# Designing a nanobody against endonuclease MutS2

The target is endonuclease MutS2, possibly a single domain of it: MKVEIDIHGLTEQMAIKTLEKFIVSCDKSISEIVVIHGYHGGNALKDMVRNPNKLRSKKIRKRKLSLNQGETILQLY

The starting nanobody, numbered sequentially rather than by an antibody scheme: QVQLQESGGGLVQPGGSLRLSCAASGLISDLNYMSWYRQAPGKERELVATTGKISPNPQYADSVKGRFTISRDNAKNTVSLQMNSLKPEDTAVYYCNLLDLGDDEPEHYWGQGTQVTVSS

Folding the sequences together gives this model.
Amino acid sequence: MKVEIDIHGLTEQMAIKTLEKFIVSCDKSISEIVVIHGYHGGNALKDMVRNPNKLRSKKIRKRKLSLNQGETILQLY
Amino acid sequence: QVQLQESGGGLVQPGGSLRLSCAASGLISDLNYMSWYRQAPGKERELVATTGKISPNPQYADSVKGRFTISRDNAKNTVSLQMNSLKPEDTAVYYCNLLDLGDDEPEHYWGQGTQVTVSS
């Protein structure tokens, strides 16, 4: 199952905290998270979601790039 | 503290329909998801359908796609599950769930459950 979370408009620090909570709280049937972060207002959230040193979680198997520049897919274990 | 109250369960024949409702009360941030889970006897609880307040695109378990519809009334903090074309395999206790990401501690809040029985 895929679920969406929209973090555009959050500060980077709030977005990290929100994503960490969501990843920990996801039901085991959720195999992917579609992170909606945008790109027109800058790349900070996109770069954070794709950076394992900024967004850290043992549950993230892979950070998949999307043809939609405003989205990143987190594949979960 | 958030409280959830389910309603709408019952006994129906195969092919029948039911509509579950869940009302949430208490302080709830905008970063929340409301979901329906179900648990059949001797089985693990499974996620059936979910929708977020800010991310409202609904998601469904494969076993219910095309038969069940989750909908949400944000003004009343109420979520509903329209269940059509019910099968004996849908027999379970159905639980309303709220996940609030706005708190310092992420928490799932659970209703008491409502029984759905599809007689064969």

Every structure and effect on binding here is computationally predicted, not measured.

## 1. D103G

Asp103, in the nanobody's CDR3 loop, hydrogen-bonds through its backbone to the target's Lys21. Replacing it with glycine brings a predicted gain, and this candidate becomes the current lead. The bond survives, since it needs no side chain. Added flexibility or the removed charge may help, but the contacts don't explain the gain.

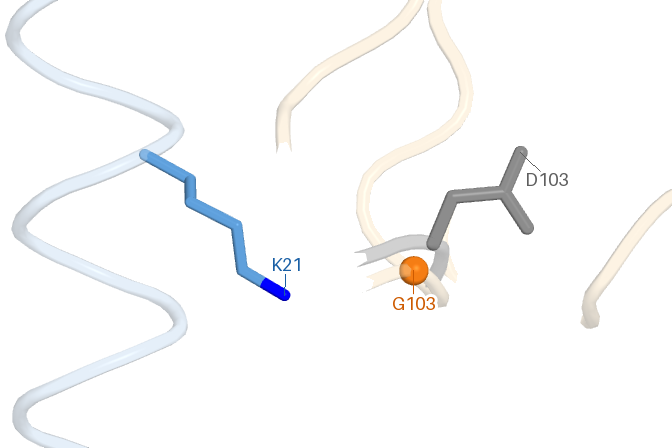
D103G beside target Lys21, with the old side chain gray, the new residue orange and the target blue. These views use one predicted model apiece and draw its polar contacts as dashes; the text counts only contacts that most of the models share.

## 2. L31G and S55A

Leu31 in CDR1 grazes target Thr18, while Ser55 in CDR2 hydrogen-bonds to the backbone of target Asp6. With glycine and alanine in their places, predicted affinity falls. Gly31 makes no steady contact, and Ala55, lacking a hydroxyl, only brushes target Glu4. Either replacement could be responsible.

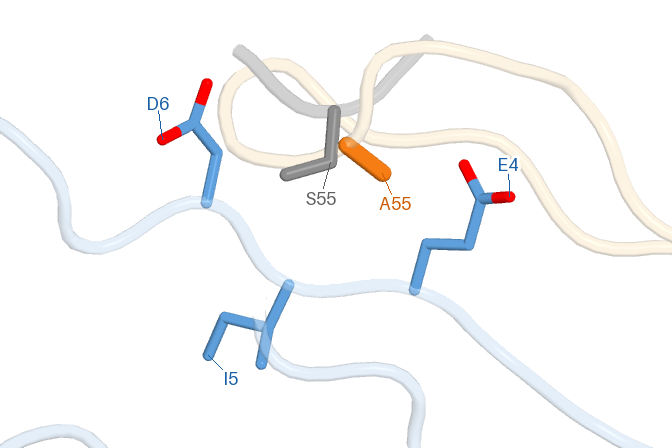
S55A with target Glu4, Ile5 and Asp6.

## 3. I54L

Ile54 in CDR2, which just reaches target Asp6, becomes leucine. Predicted affinity rises, and the replacement joins the current lead.

Leu54 rests against target Ile5 and forms a backbone-to-backbone hydrogen bond with target Asp6. Leucine branches farther from the backbone than isoleucine, which may let the loop settle closer. The nanobody's Pro56 now meets target Glu4 and Asp6, and its Leu47 gains a backbone bond to target Ser29, although its Ser55 and Asn57 give up contacts.

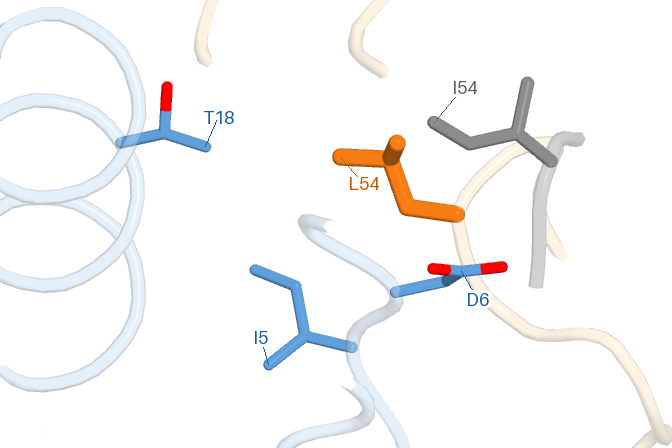
I54L with target Ile5, Asp6 and Thr18.

## 4. L54D

Aspartate replaces the nanobody's Leu54, the partner of target Ile5 and Asp6. The result is a large predicted loss, so leucine stays. Asp54 only skims Asp6, and the neighboring contacts largely revert to their earlier pattern. A carboxylate probably suits neither the hydrophobic Ile5 nor the negatively charged Asp6.

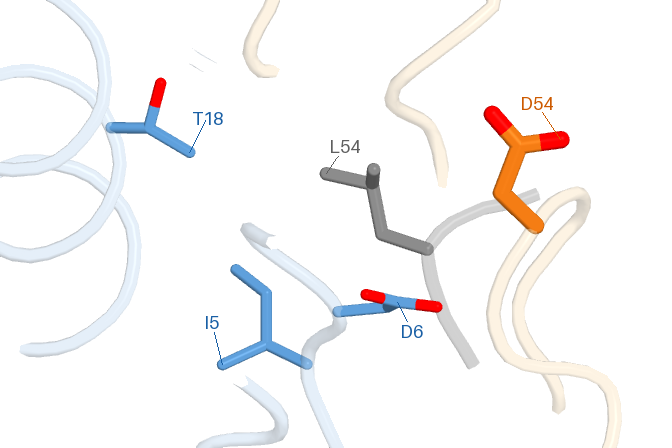
L54D with target Ile5, Asp6 and Thr18.

## 5. G102S

Gly102 in CDR3, in faint contact with target Lys21, becomes serine. Predicted affinity holds about steady, and the current lead stands. Ser102 is just as loosely engaged, so its hydroxyl apparently finds nothing useful to do.

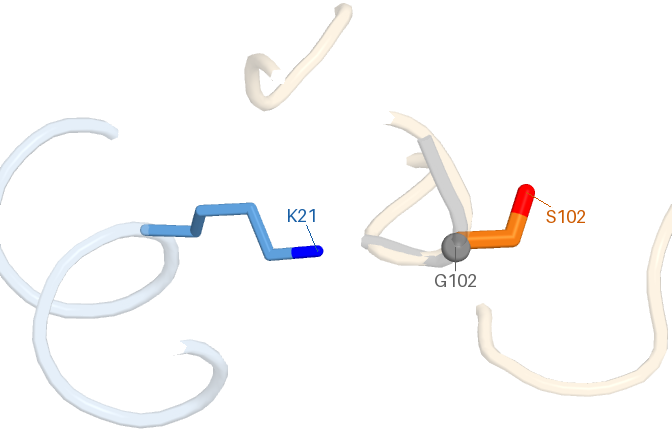
G102S beside target Lys21.

## 6. T50V

Thr50 in CDR2 lightly touches target Met1 and Val3, and valine swaps its hydroxyl for a methyl group. Little change in affinity is expected, and threonine stays. Val50 makes the same marginal contacts, perhaps too distant for extra hydrophobicity to matter.

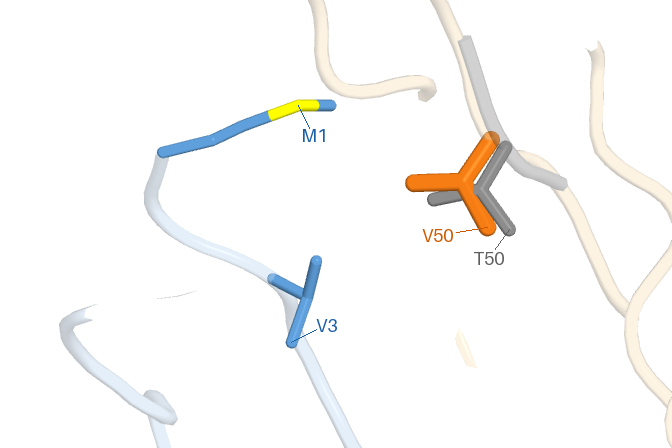
T50V with target Met1 and Val3.

## 7. D104N

Asparagine removes the charge of Asp104, a CDR3 residue at the fringe of target Lys21. The prediction is essentially unchanged, and the replacement is dropped. Asn104 remains peripheral, suggesting that the charge contributes little despite the nearby lysine.

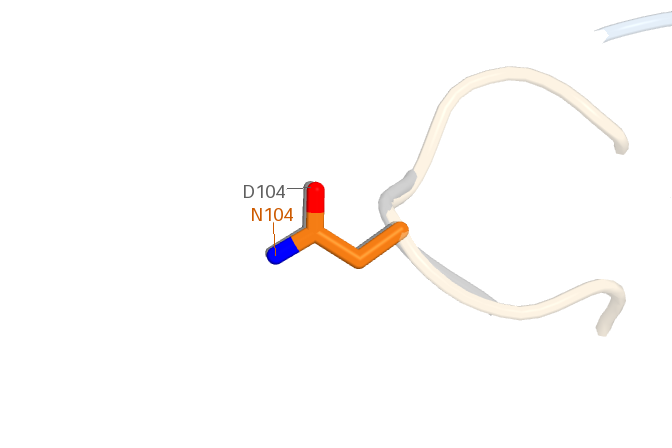
D104N, with no target residue close enough to draw.

## 8. L101I

Leu101 in CDR3 lies against target Lys21 and Phe22, and its backbone hydrogen-bonds to that lysine. Isoleucine leaves predicted affinity about level, so the current lead keeps leucine. Ile101 preserves all these contacts, and either hydrophobic shape seems to fit.

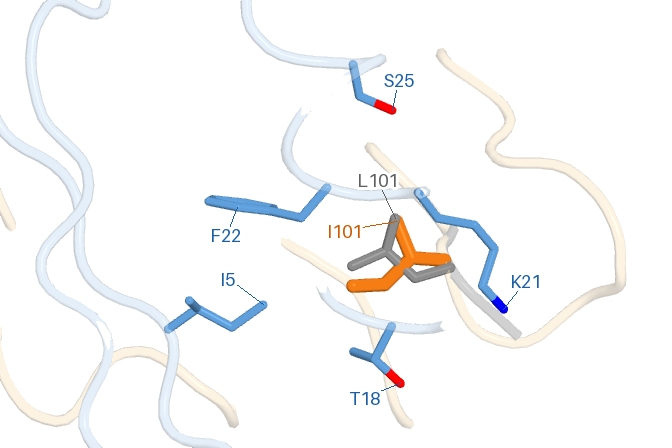
L101I with target Thr18, Lys21, Phe22 and Ser25.

## 9. S55R and H108Y

The nanobody's Ser55 now only grazes target Glu4, while His108 in CDR3 sits against target Ser25 and bonds to its backbone. Installing arginine and tyrosine is expected to reduce affinity sharply. The candidate cannot be placed reliably on the target, so there are no new contacts to interpret. Either larger side chain might disrupt the fit.

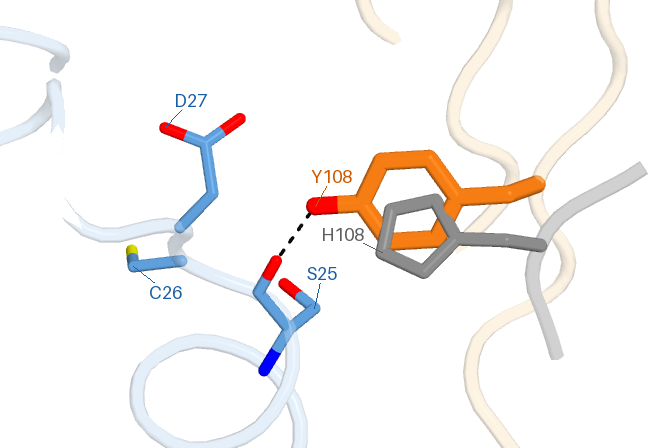
H108Y with target Ser25, Cys26 and Asp27.

## 10. N57H

Asn57 in CDR2, whose backbone hydrogen-bonds to target Glu4, becomes histidine. Predicted affinity hardly moves, and asparagine is retained. His57 keeps the backbone bond, and both it and neighboring Ser55 gain hydrogen bonds to Glu4. Such bonds may do little more than repay the cost of displacing water.

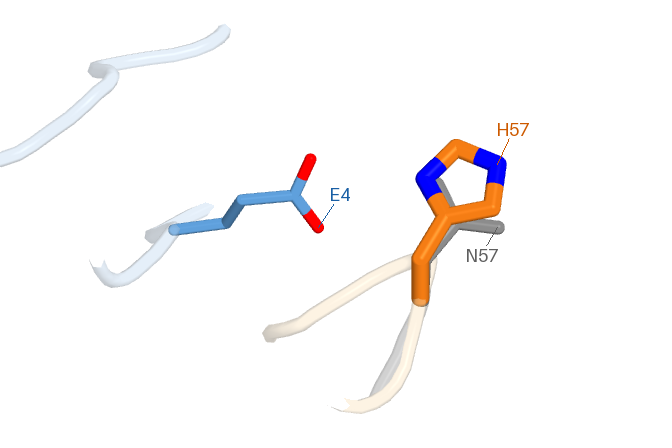
N57H beside target Glu4.

## 11. L101E and G102Q

In CDR3, glutamate replaces Leu101, which covers target Lys21 and Phe22, and glutamine replaces Gly102, which brushes Lys21. Predicted affinity drops steeply, and no trustworthy binding arrangement emerges. Glutamate could in principle pair with the lysine, but losing hydrophobic contact plausibly costs more. This candidate cannot separate the effects of its two replacements.

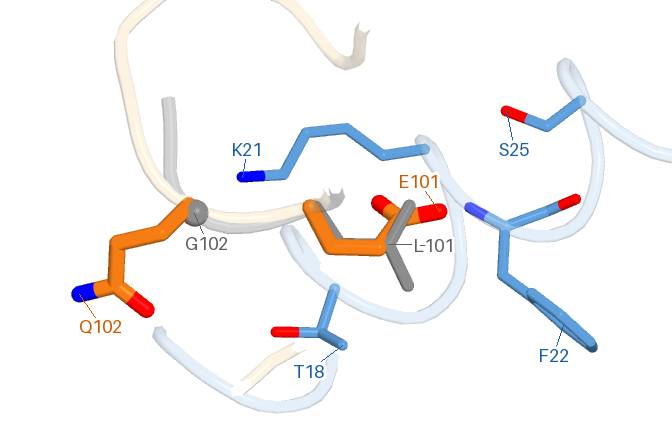
L101E and G102Q laid onto the earlier design's pose, with target Thr18, Lys21, Phe22 and Ser25.

## 12. N57Y

Tyrosine takes the place of the nanobody's Asn57, with its backbone bond to target Glu4. A large predicted loss follows. Tyr57 leans on Glu4, but the backbone bond is gone. Because histidine is tolerated, a ring alone is unlikely to be the problem, and tyrosine's greater bulk may push the backbone out of position.

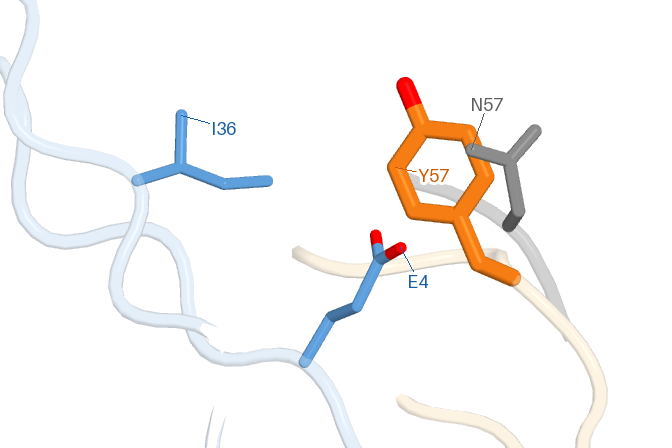
N57Y with target Glu4 and Ile36.

## 13. S55G and Q59D

In CDR2, Ser55 skims target Glu4, while Gln59 lies along target Val3 and Glu4 and hydrogen-bonds to the latter. Changing them to glycine and aspartate lowers predicted affinity.

Gly55 stays marginal, and Asp59 shifts to target Met1 and the backbone of target Lys2. Among other rearrangements, the nanobody's Pro56 loses contact with target Glu4 and Asp6. Repulsion between Asp59 and Glu4 could be the cause, as could a loop loosened by glycine.

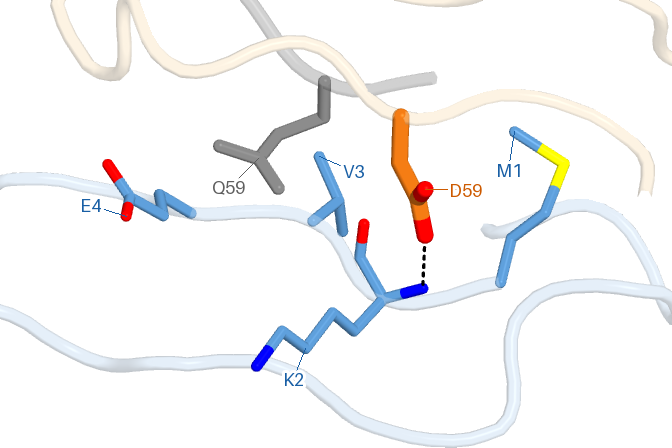
Q59D with target Met1, Lys2, Val3 and Glu4.

## 14. L31M and G52S

Methionine replaces Leu31 in CDR1, which just reaches target Thr18, and serine replaces Gly52 in CDR2, which has no stable target contact. The pair is expected to enhance affinity, and both enter the current lead.

Met31 settles against Thr18, perhaps thanks to its longer, flexible side chain. The nanobody's Ser55 gains a bond to target Glu4, while its Pro56 leaves target Asp6. Ser52 still has no steady contact but might shape the loop, so neither replacement can take sole credit.

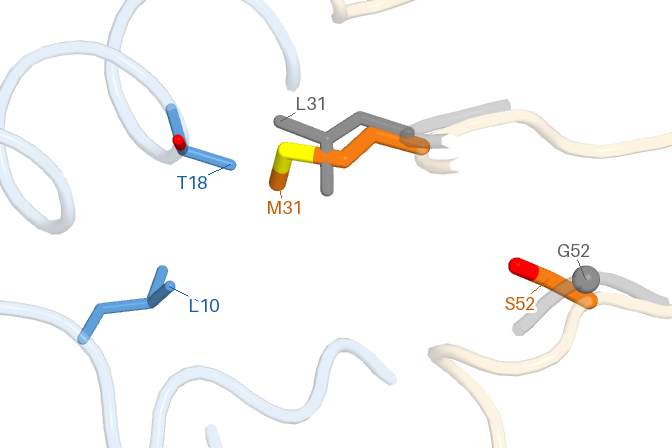
L31M and G52S with target Leu10 and Thr18.

## 15. L101Q

The nanobody's Leu101, resting on target Lys21 and Phe22, becomes glutamine. Predicted affinity falls heavily, and the complex can no longer be modelled with confidence. With isoleucine tolerated and this uncharged polar residue strongly disfavored, the position appears to need a hydrophobic side chain.

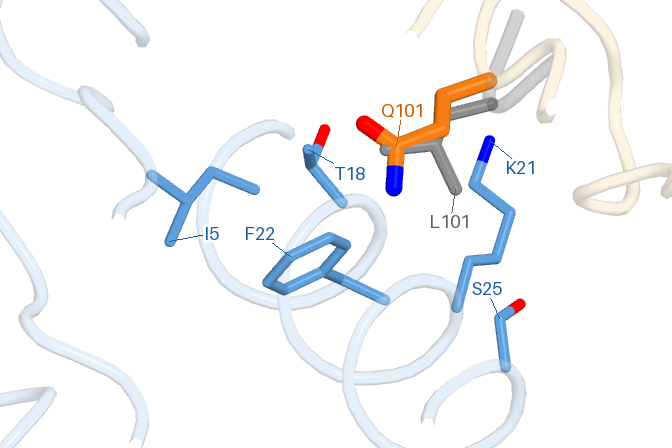
L101Q laid onto the earlier design's pose, with target Thr18, Lys21, Phe22 and Ser25.

## 16. L54D

Aspartate again replaces Leu54, which contacts target Ile5 and Asp6, now in a nanobody carrying Met31 and Ser52. The predicted loss is again large, and the current lead stands. Asp54 makes no lasting contact, and nearby Pro56 comes away from target Glu4 and Ile36. The repeat suggests a local chemical mismatch that the newer replacements cannot offset.

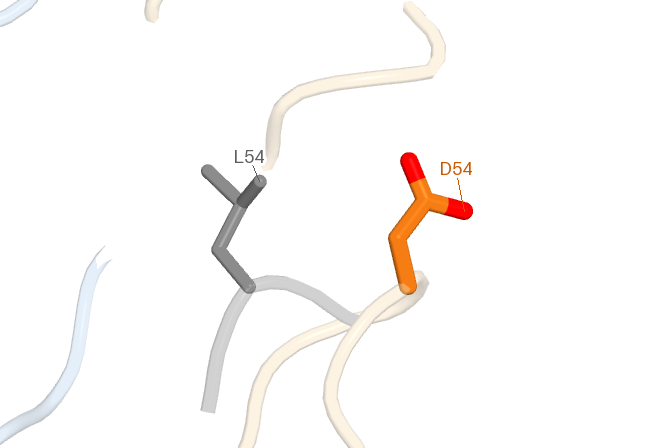
L54D with the old binder laid onto the new pose and no target residue close enough to draw.

## What MutS2 wants from a binder

The best design carries L31M, G52S, I54L and D103G, with a confidently modelled interface and a large predicted gain over the start: QVQLQESGGGLVQPGGSLRLSCAASGLISDMNYMSWYRQAPGKERELVATTSKLSPNPQYADSVKGRFTISRDNAKNTVSLQMNSLKPEDTAVYYCNLLDLGGDEPEHYWGQGTQVTVSS

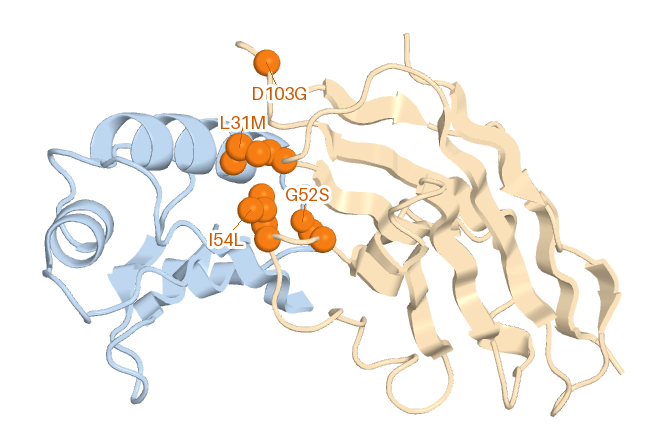
The final complex, with the target pale blue, the nanobody pale orange and the side chains that differ from the start as orange spheres.

The predictions favor a binder that grips both a strand and a helix of the target. Along the strand, they favor leucine at nanobody position 54, against target Ile5 and backbone-bonded to target Asp6. The nanobody's Tyr33, Ser55 and Asn57 hydrogen-bond to target Glu4, with its Pro56 and Gln59 packed alongside. Position 57 accepts asparagine or histidine.

On the helix, they favor hydrophobic cover for target Phe22, supplied by the nanobody's Tyr33, Leu99 and either leucine or isoleucine at 101. Glycine is preferred to aspartate at 103, where the backbone holds target Lys21. The nanobody's His108 bonds to target Ser25, and its Met31, favored together with Ser52, reaches target Thr18. Framework Leu47 adds packing against target Met1 and Ile30.

The predictions argue against aspartate at 54, polar residues at 101 and tyrosine at 57. They also disfavor the pairs L31G with S55A, S55R with H108Y, and S55G with Q59D, without singling out either member. The conservative replacements at peripheral positions 50, 102 and 104 offer no predicted benefit.